The binder covers an extended, largely hydrophobic surface of a DJ-1/PfpI domain-containing protein from Mycoplasmatota. Its helices lie against the target's helices, while its long tail pairs with strands of the target's sheet. All structures and binding effects here are predicted, and no binder has been made or tested.

Target: MKIACLLADGFEDIEAIGTTAILRRSGMSVDYISVFNQEVQTGSFGTKVLTDKLIKDLNVSDKTVLTIVKSFKELDKWLFAICAGPTVLGILGYLDGIKYTSFPTTEEFMPKGIKVNQPAVWSNKIVTGAGAGAVTEFALKIIEAVYGIEKANQIQERILFRVFE

Starting minibinder: MSLRQKFVEAIRELLEIKDEEEFNKRADEIYEEFIKNSKDPLFQGFRYLLVKALAPFKNEPPEEYILFLPGNFGYFYKQ

Predicted starting complex, target first:
Amino acid sequence: MKIACLLADGFEDIEAIGTTAILRRSGMSVDYISVFNQEVQTGSFGTKVLTDKLIKDLNVSDKTVLTIVKSFKELDKWLFAICAGPTVLGILGYLDGIKYTSFPTTEEFMPKGIKVNQPAVWSNKIVTGAGAGAVTEFALKIIEAVYGIEKANQIQERILFRVFE
Amino acid sequence: MSLRQKFVEAIRELLEIKDEEEFNKRADEIYEEFIKNSKDPLFQGFRYLLVKALAPFKNEPPEEYILFLPGNFGYFYKQ
């Protein structure tokens, strides 16, 4: 299974890279896809990422990023979004009636969603994360959803997440 | 109704438009109204959502891909 991580300039450095690194540890493949058709994207805090592909290489180029996201949902693909990223799913209506999490103050973009105060939430084929400080829980929830809880626990132990007493 | 709620409604209406030229025209209007000059950091971050690409539309993303959306809202994080 391969993940398209959509990057625009101003991406959150921890969320894009931290999530990707943990997912790659679990055996997932992740490509960084530039939405501005630039080879290099710069994060909010200065991280420069040489992307693997441009959005036009996904064969959806005369369309908005919004319609590209819609195409993934219409094909019943897994969708992962963190921090303010869930707002994209919210404005499309994909969080209506389901539990989700996101960064505080974003809730108006998910008017019919059921926000829960958790670092990561798995509903149907959607996993949402609260923000940069919840990246590890978000990535582990994705691994649980895709590979099962035993794999998620293995990765949690390997990266020493909350194993100290 | 807040500007954010009006934006959500505008997007939901946009998604009902089947004609490509009408869709693109309405998307441009929404960008100009809500995004281009907004001081709301989340609206500034949405500028990438309505950016058009140059190649012909094909109907499907590559079969092997699933989607990850990190926070792409730089102005929001720098407030």

Mutations are always in the binder, and the residues they contact belong to the target.

## Variant 1: the strand

Isoleucine 66 to asparagine and leucine 67 to valine alter strand residues that touch target Ile3 and Phe80, and Leu6, Val69 and Phe72, respectively. As a result, predicted affinity is gained, and this becomes the current lead. Both keep their backbone pairing despite lighter packing. Asn66 adds hydrogen bonds to the backbone of target Lys2 and Trp78, which may secure the strand.

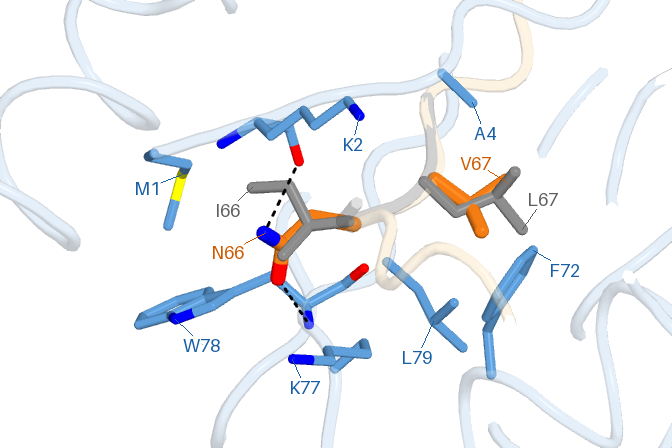
Isoleucine 66 to asparagine and leucine 67 to valine near target Lys2, Phe72 and Trp78, with old side chains gray, new ones orange and target residues blue. Only one of the repeated predictions is pictured each time, with dashes for its possible hydrogen bonds; the text follows the consensus of the predictions, so the two can differ.

## Variant 2: the tail loop

Phenylalanine 73 packs on target Ala84, and glycine 74 forms a backbone hydrogen bond with Gly10. Mutate both to alanine and what you get is a steep decline in predicted binding. Ala73 takes over the Gly10 bond and touches Phe45, while Ala74 has no stable partner. The loop probably shifts, missing the ring or glycine's flexibility.

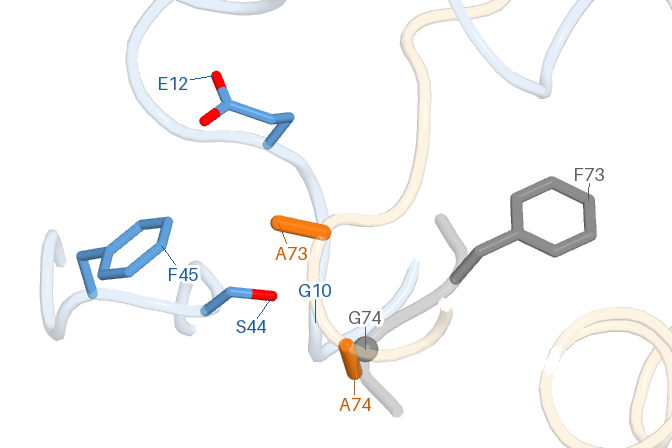
Phenylalanine 73 and glycine 74 to alanine near target Gly10 and Phe45, with the old binder overlaid on the new pose.

## Variant 3: positions 5 and 55

Glutamine 5 to phenylalanine replaces a residue grazing target Glu108, and alanine 55 to leucine replaces one resting on Lys56. The pair gives a predicted affinity loss. Phe5 packs on Glu108 and Pro111, but Leu55 finds no lasting contact, perhaps being too bulky for this loop.

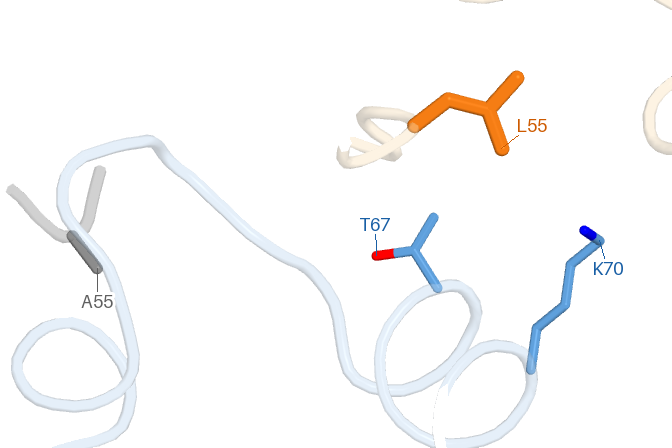
Alanine 55 to leucine near target Thr67 and Lys70, with the old binder overlaid on the new pose.

## Variant 4: third helix and strand

The mutations are phenylalanine 43 to leucine, arginine 47 to glutamine, leucine 49 to glutamate and phenylalanine 68 to tyrosine. The originals contact, respectively, target Phe109, the Asp9 backbone, Val65, Leu66 and Val88, and a pocket including Phe80 and Phe138. The variant behaves as a severely compromised binder in the prediction.

Leu43 keeps Phe109 and Tyr68 hydrogen-bonds to Thr19, but Gln47 loses Asp9. Glu49 gives up both packing and backbone bonds, suggesting that charge suits this nonpolar patch poorly.

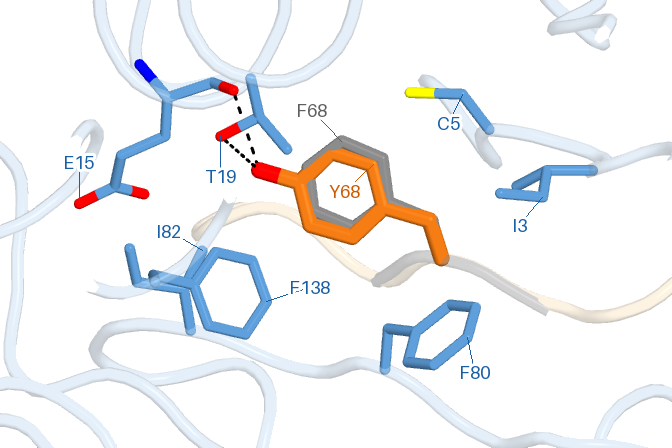
Phenylalanine 68 to tyrosine among target Glu15, Thr19, Phe80 and Phe138.

## Variant 5: positions 11 and 64

Isoleucine 11 to methionine changes a residue spanning target Leu66 and Ile91, and glutamate 64 to glycine removes a salt bridge to Lys77. Our model estimates that the pair diminishes binding. Met11 retains only Ile91, Gly64 barely reaches the target, and binder Leu15 slips off Lys70 and Leu92. Looser helix packing may contribute.

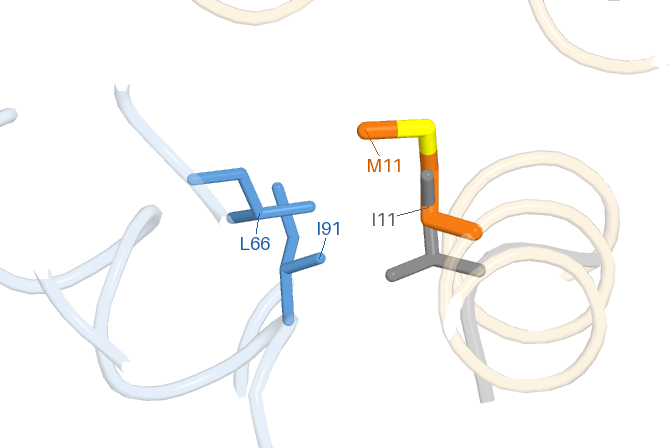
Isoleucine 11 to methionine beside target Leu66 and Ile91.

## Variant 6: positions 43 and 53

Phenylalanine 43 to leucine alters a contact with target Phe109, and alanine 53 to serine alters a residue backbone-bonded to Lys63. Against the current lead, predicted binding is stronger, and both mutations carry forward. The new residues keep the same partners, so the contacts leave the gain unexplained.

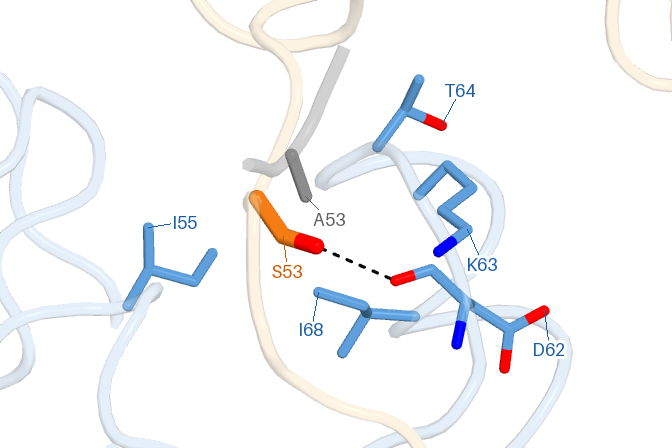
Alanine 53 to serine near target Asp62, Lys63 and Thr64.

## Variant 7: positions 64 and 67

Glutamate 64 to lysine removes a salt bridge, now with target Lys2. Valine 67 to leucine restores the original residue against Leu6, Phe72 and Leu79. As a result, predicted affinity is neither gained nor lost, and the current lead stays. Lys64 makes little contact and Leu67 regains Val69. The effects may be small or may cancel.

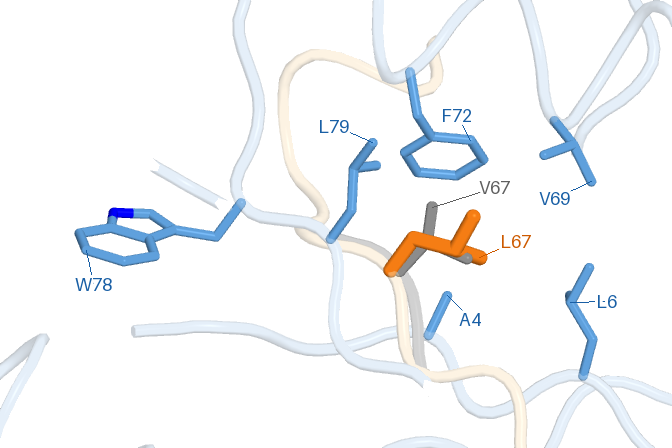
Valine 67 to leucine among target Leu6, Val69 and Phe72.

## Variant 8: positions 2, 47, 50 and 52

Serine 2 to histidine and arginine 47 to tyrosine replace hydrogen-bond partners of target Glu108 and Asp9. Leucine 50 to valine and lysine 52 to leucine alter residues touching Leu66 and grazing Lys63. Introduce all four and predicted binding declines sharply. Val50 keeps Leu66, His2 merely packs on Glu108, and Tyr47 and Leu52 lack steady partners. The lost hydrogen bonds plausibly contribute.

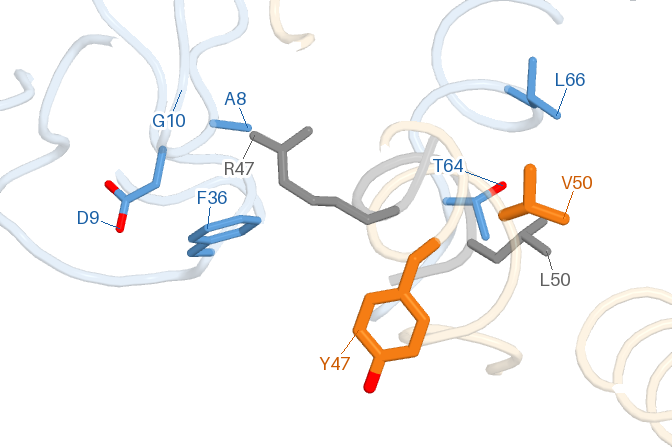
Leucine 50 to valine and arginine 47 to tyrosine near target Asp9, Phe36 and Leu66.

## Variant 9: third helix and linker

Phenylalanine 46 to histidine changes a ring packed on target Thr87, Ile91 and Phe109. It comes with alanine 55 to serine, lysine 58 to glycine and glutamate 64 to lysine, whose originals touch Lys56, Asn59 and Lys2. The set gives a predicted affinity gain and becomes the current lead.

His46 hydrogen-bonds to Thr87 while retaining Phe109, and Ser55 forms a backbone bond with Ser61. Gly58 and Lys64 make only faint contact. The new bonds may explain the gain, though no mutation is isolated.

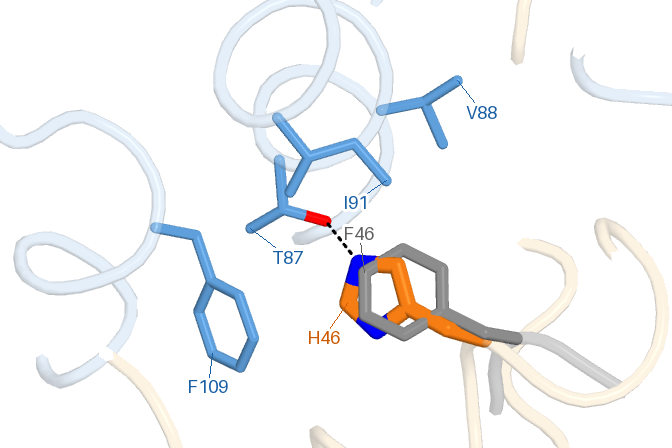
Phenylalanine 46 to histidine beside target Thr87, Ile91 and Phe109.

## Variant 10: positions 23, 54, 73 and 76

Phenylalanine 23 to tryptophan and leucine 54 to serine alter residues grazing target Thr64 and Thr67, and touching Ile55 and Asp62, respectively. Phenylalanine 73 to leucine and phenylalanine 76 to methionine replace rings on Ala84, the latter also on Phe103. The variant is modelled as a heavily compromised binder. Trp23 reaches Thr64 and Leu73 keeps Ala84, but Ser54 disengages and Met76 only brushes Phe103, probably costing hydrophobic packing.

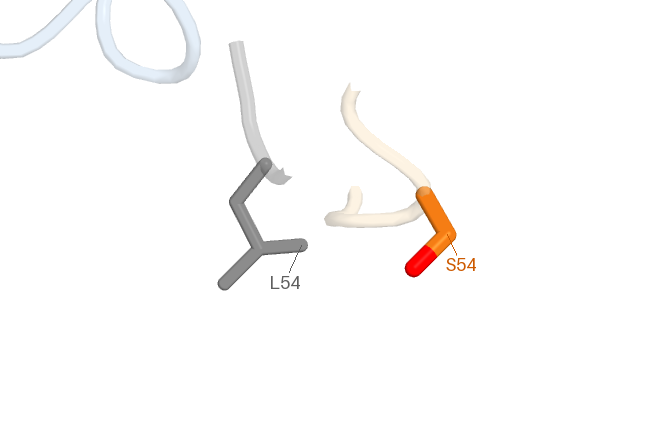
Leucine 54 to serine, with the old binder overlaid on the new pose and no target residue close enough to draw.

## Variant 11: positions 4, 64, 65 and 76

Arginine 4 to leucine replaces a residue bonded to target Thr105 and Glu108, and lysine 64 to serine one grazing Lys2. Tyrosine 65 to phenylalanine and phenylalanine 76 to isoleucine alter partners of Asp31 and Phe103. Our model estimates greatly diminished binding. Leu4 and Phe65 still pack but lose their polar bonds, Ser64 stays marginal, and Ile76 loses steady contact. These losses may add up.

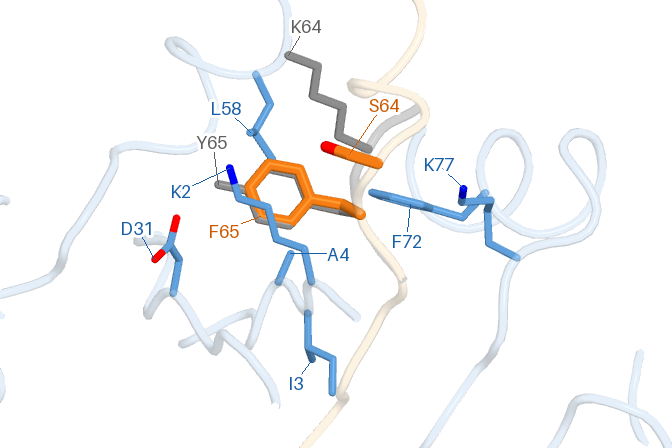
Tyrosine 65 to phenylalanine and lysine 64 to serine near target Lys2, Asp31 and Lys77.

## Variant 12: positions 15 and 74

Leucine 15 to tryptophan enlarges a residue on target Leu92, and glycine 74 to arginine replaces one backbone-bonded to Gly10. Against the current lead, predicted binding is much weaker. Trp15 adds Leu66, Thr67 and Lys70, and Arg74 forms a salt bridge with Asp9, but its Gly10 bond disappears. Alanine also loses that bond, suggesting this turn needs glycine.

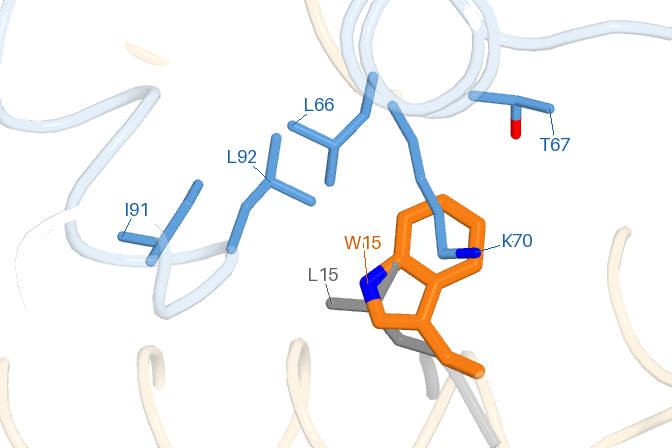
Leucine 15 to tryptophan against target Leu66, Thr67, Lys70 and Leu92.

## Variant 13: positions 7, 49, 55 and 78

The mutations are phenylalanine 7 to tryptophan, leucine 49 to lysine, serine 55 to alanine and lysine 78 to valine. The originals contact, respectively, target Ile91 and Phe109, the Val65 patch, Ser61 and Ser44. As a result, much predicted affinity is lost. Trp7 keeps its partners, Ala55 loses its backbone bond and Val78 moves to Lys63. Lys49 disengages, again suggesting that this patch disfavors charge.

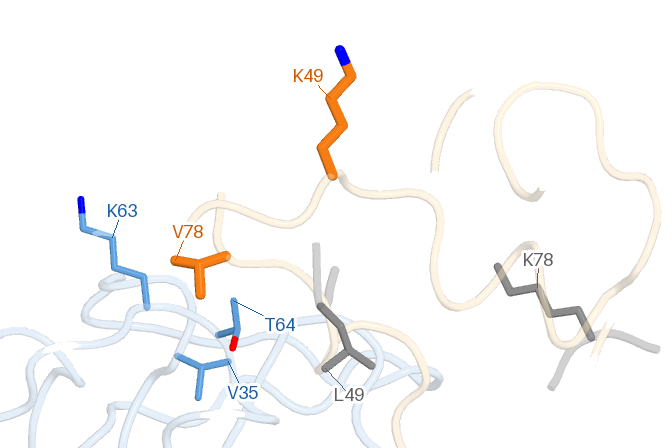
Leucine 49 to lysine and lysine 78 to valine near target Val35, Lys63 and Thr64, with the old binder overlaid on the new pose.

## Variant 14: positions 42 and 64

Leucine 42 packs on target Thr106 and Phe109, while lysine 64 grazes Lys2. Introduce leucine 42 to isoleucine and lysine 64 to arginine, and predicted binding falls steeply. Their own contacts hardly change and do not explain this. Binder Val8, Leu15 and Leu49 each lose a contact, so isoleucine's branching may disturb the helices.

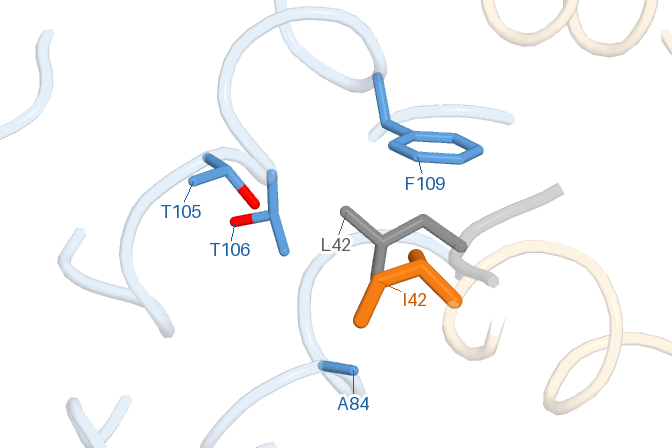
Leucine 42 to isoleucine beside target Thr106 and Phe109.

## Variant 15: positions 4 and 63

Arginine 4 to isoleucine replaces the partner of target Thr105 and Glu108, and glutamate 63 to asparagine changes a residue backbone-bonded to Lys77. The pair gives a predicted affinity loss. Asn63 keeps its bond, whereas Ile4, like leucine earlier, packs without the hydrogen bond or salt bridge. That seems the likelier cost.

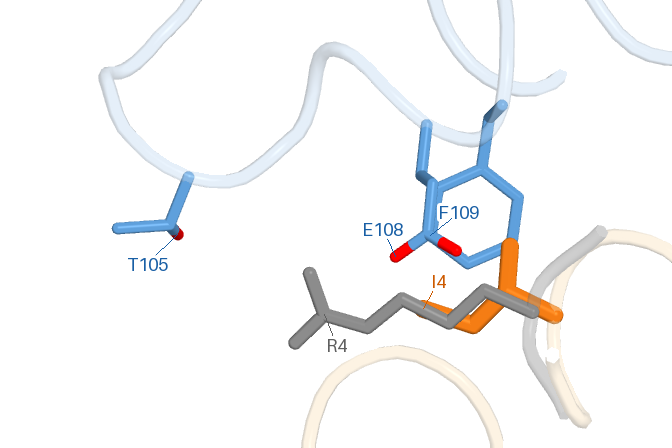
Arginine 4 to isoleucine near target Thr105, Glu108 and Phe109.

## Variant 16: positions 64 and 68

Lysine 64 to aspartate changes a residue grazing target Lys2, and phenylalanine 68 to tryptophan enlarges the ring in the Phe80 pocket. The variant is predicted to behave as a badly compromised binder. Asp64 gains a Lys2 salt bridge, and Trp68 adds Ile3 and Glu15 but loses Ile82. Together with the tyrosine variant, this hints that the pocket fits phenylalanine closely.

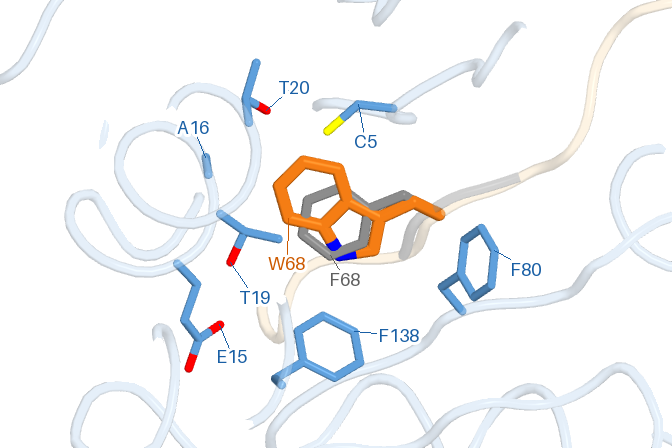
Phenylalanine 68 to tryptophan among target Cys5, Thr19, Phe80 and Phe138.

## Variant 17: positions 23, 49, 55 and 63

The mutations are phenylalanine 23 to tryptophan, leucine 49 to phenylalanine, serine 55 to phenylalanine and glutamate 63 to isoleucine. The originals graze target Thr67, fill the Val65 patch, and bond to Ser61 and Lys77, respectively. Our model estimates strongly diminished binding. Trp23 packs on Thr67 and Ile63 adds Leu75, but Phe49 and Phe55 lose backbone bonds to Val65 and Ser61. Their bulk may displace the chain.

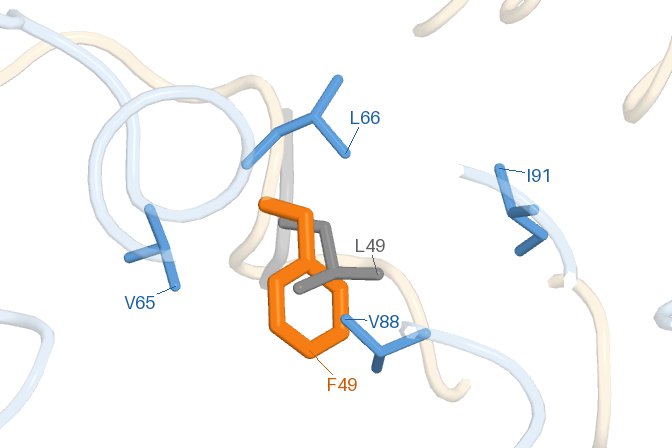
Leucine 49 to phenylalanine against target Val65, Leu66 and Val88.

## What the target favors

The best design is variant 9, which also carries the mutations of variants 1 and 6. It is predicted to bind far better than the start, with a confidently modelled interface.

Final minibinder: MSLRQKFVEAIRELLEIKDEEEFNKRADEIYEEFIKNSKDPLLQGHRYLLVKSLSPFGNEPPEKYNVFLPGNFGYFYKQ

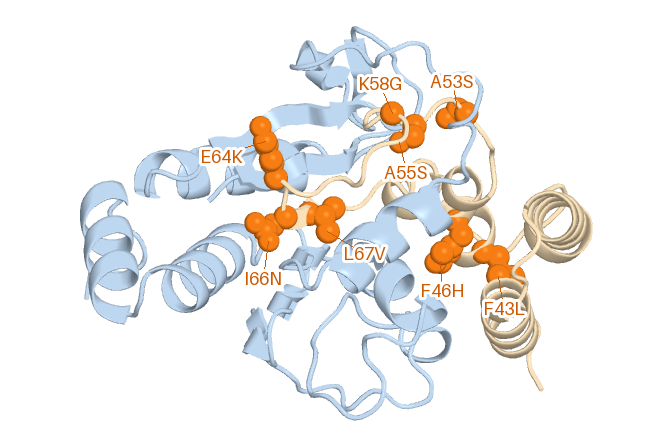
The final complex, with the target pale blue, the binder pale orange and side chains that differ from the start as orange spheres.

The predictions favor a binder strand at positions 66 to 69 that pairs with the target's sheet, with asparagine at 66, valine or leucine at 67 and phenylalanine at 68. The following loop appears to prefer glycine at 74 and rings at 73 and 76.

On the helices, binder Phe7, Val8, Ile11, Leu15, Leu42 and Leu43 cover the nonpolar surface around target Leu66, Ile91, Leu92 and Phe109, while Leu49 combines packing with backbone bonds. Polar groups look useful where they have partners: binder Arg4 with target Glu108, His46 with Thr87, and Tyr65 with Asp31. Serines suit binder positions 53 and 55.

The predictions disfavor charge or extra bulk at binder position 49, large residues at 55, larger rings at 68, and aliphatic replacements for Arg4. Because every variant combines mutations, these preferences remain inferences.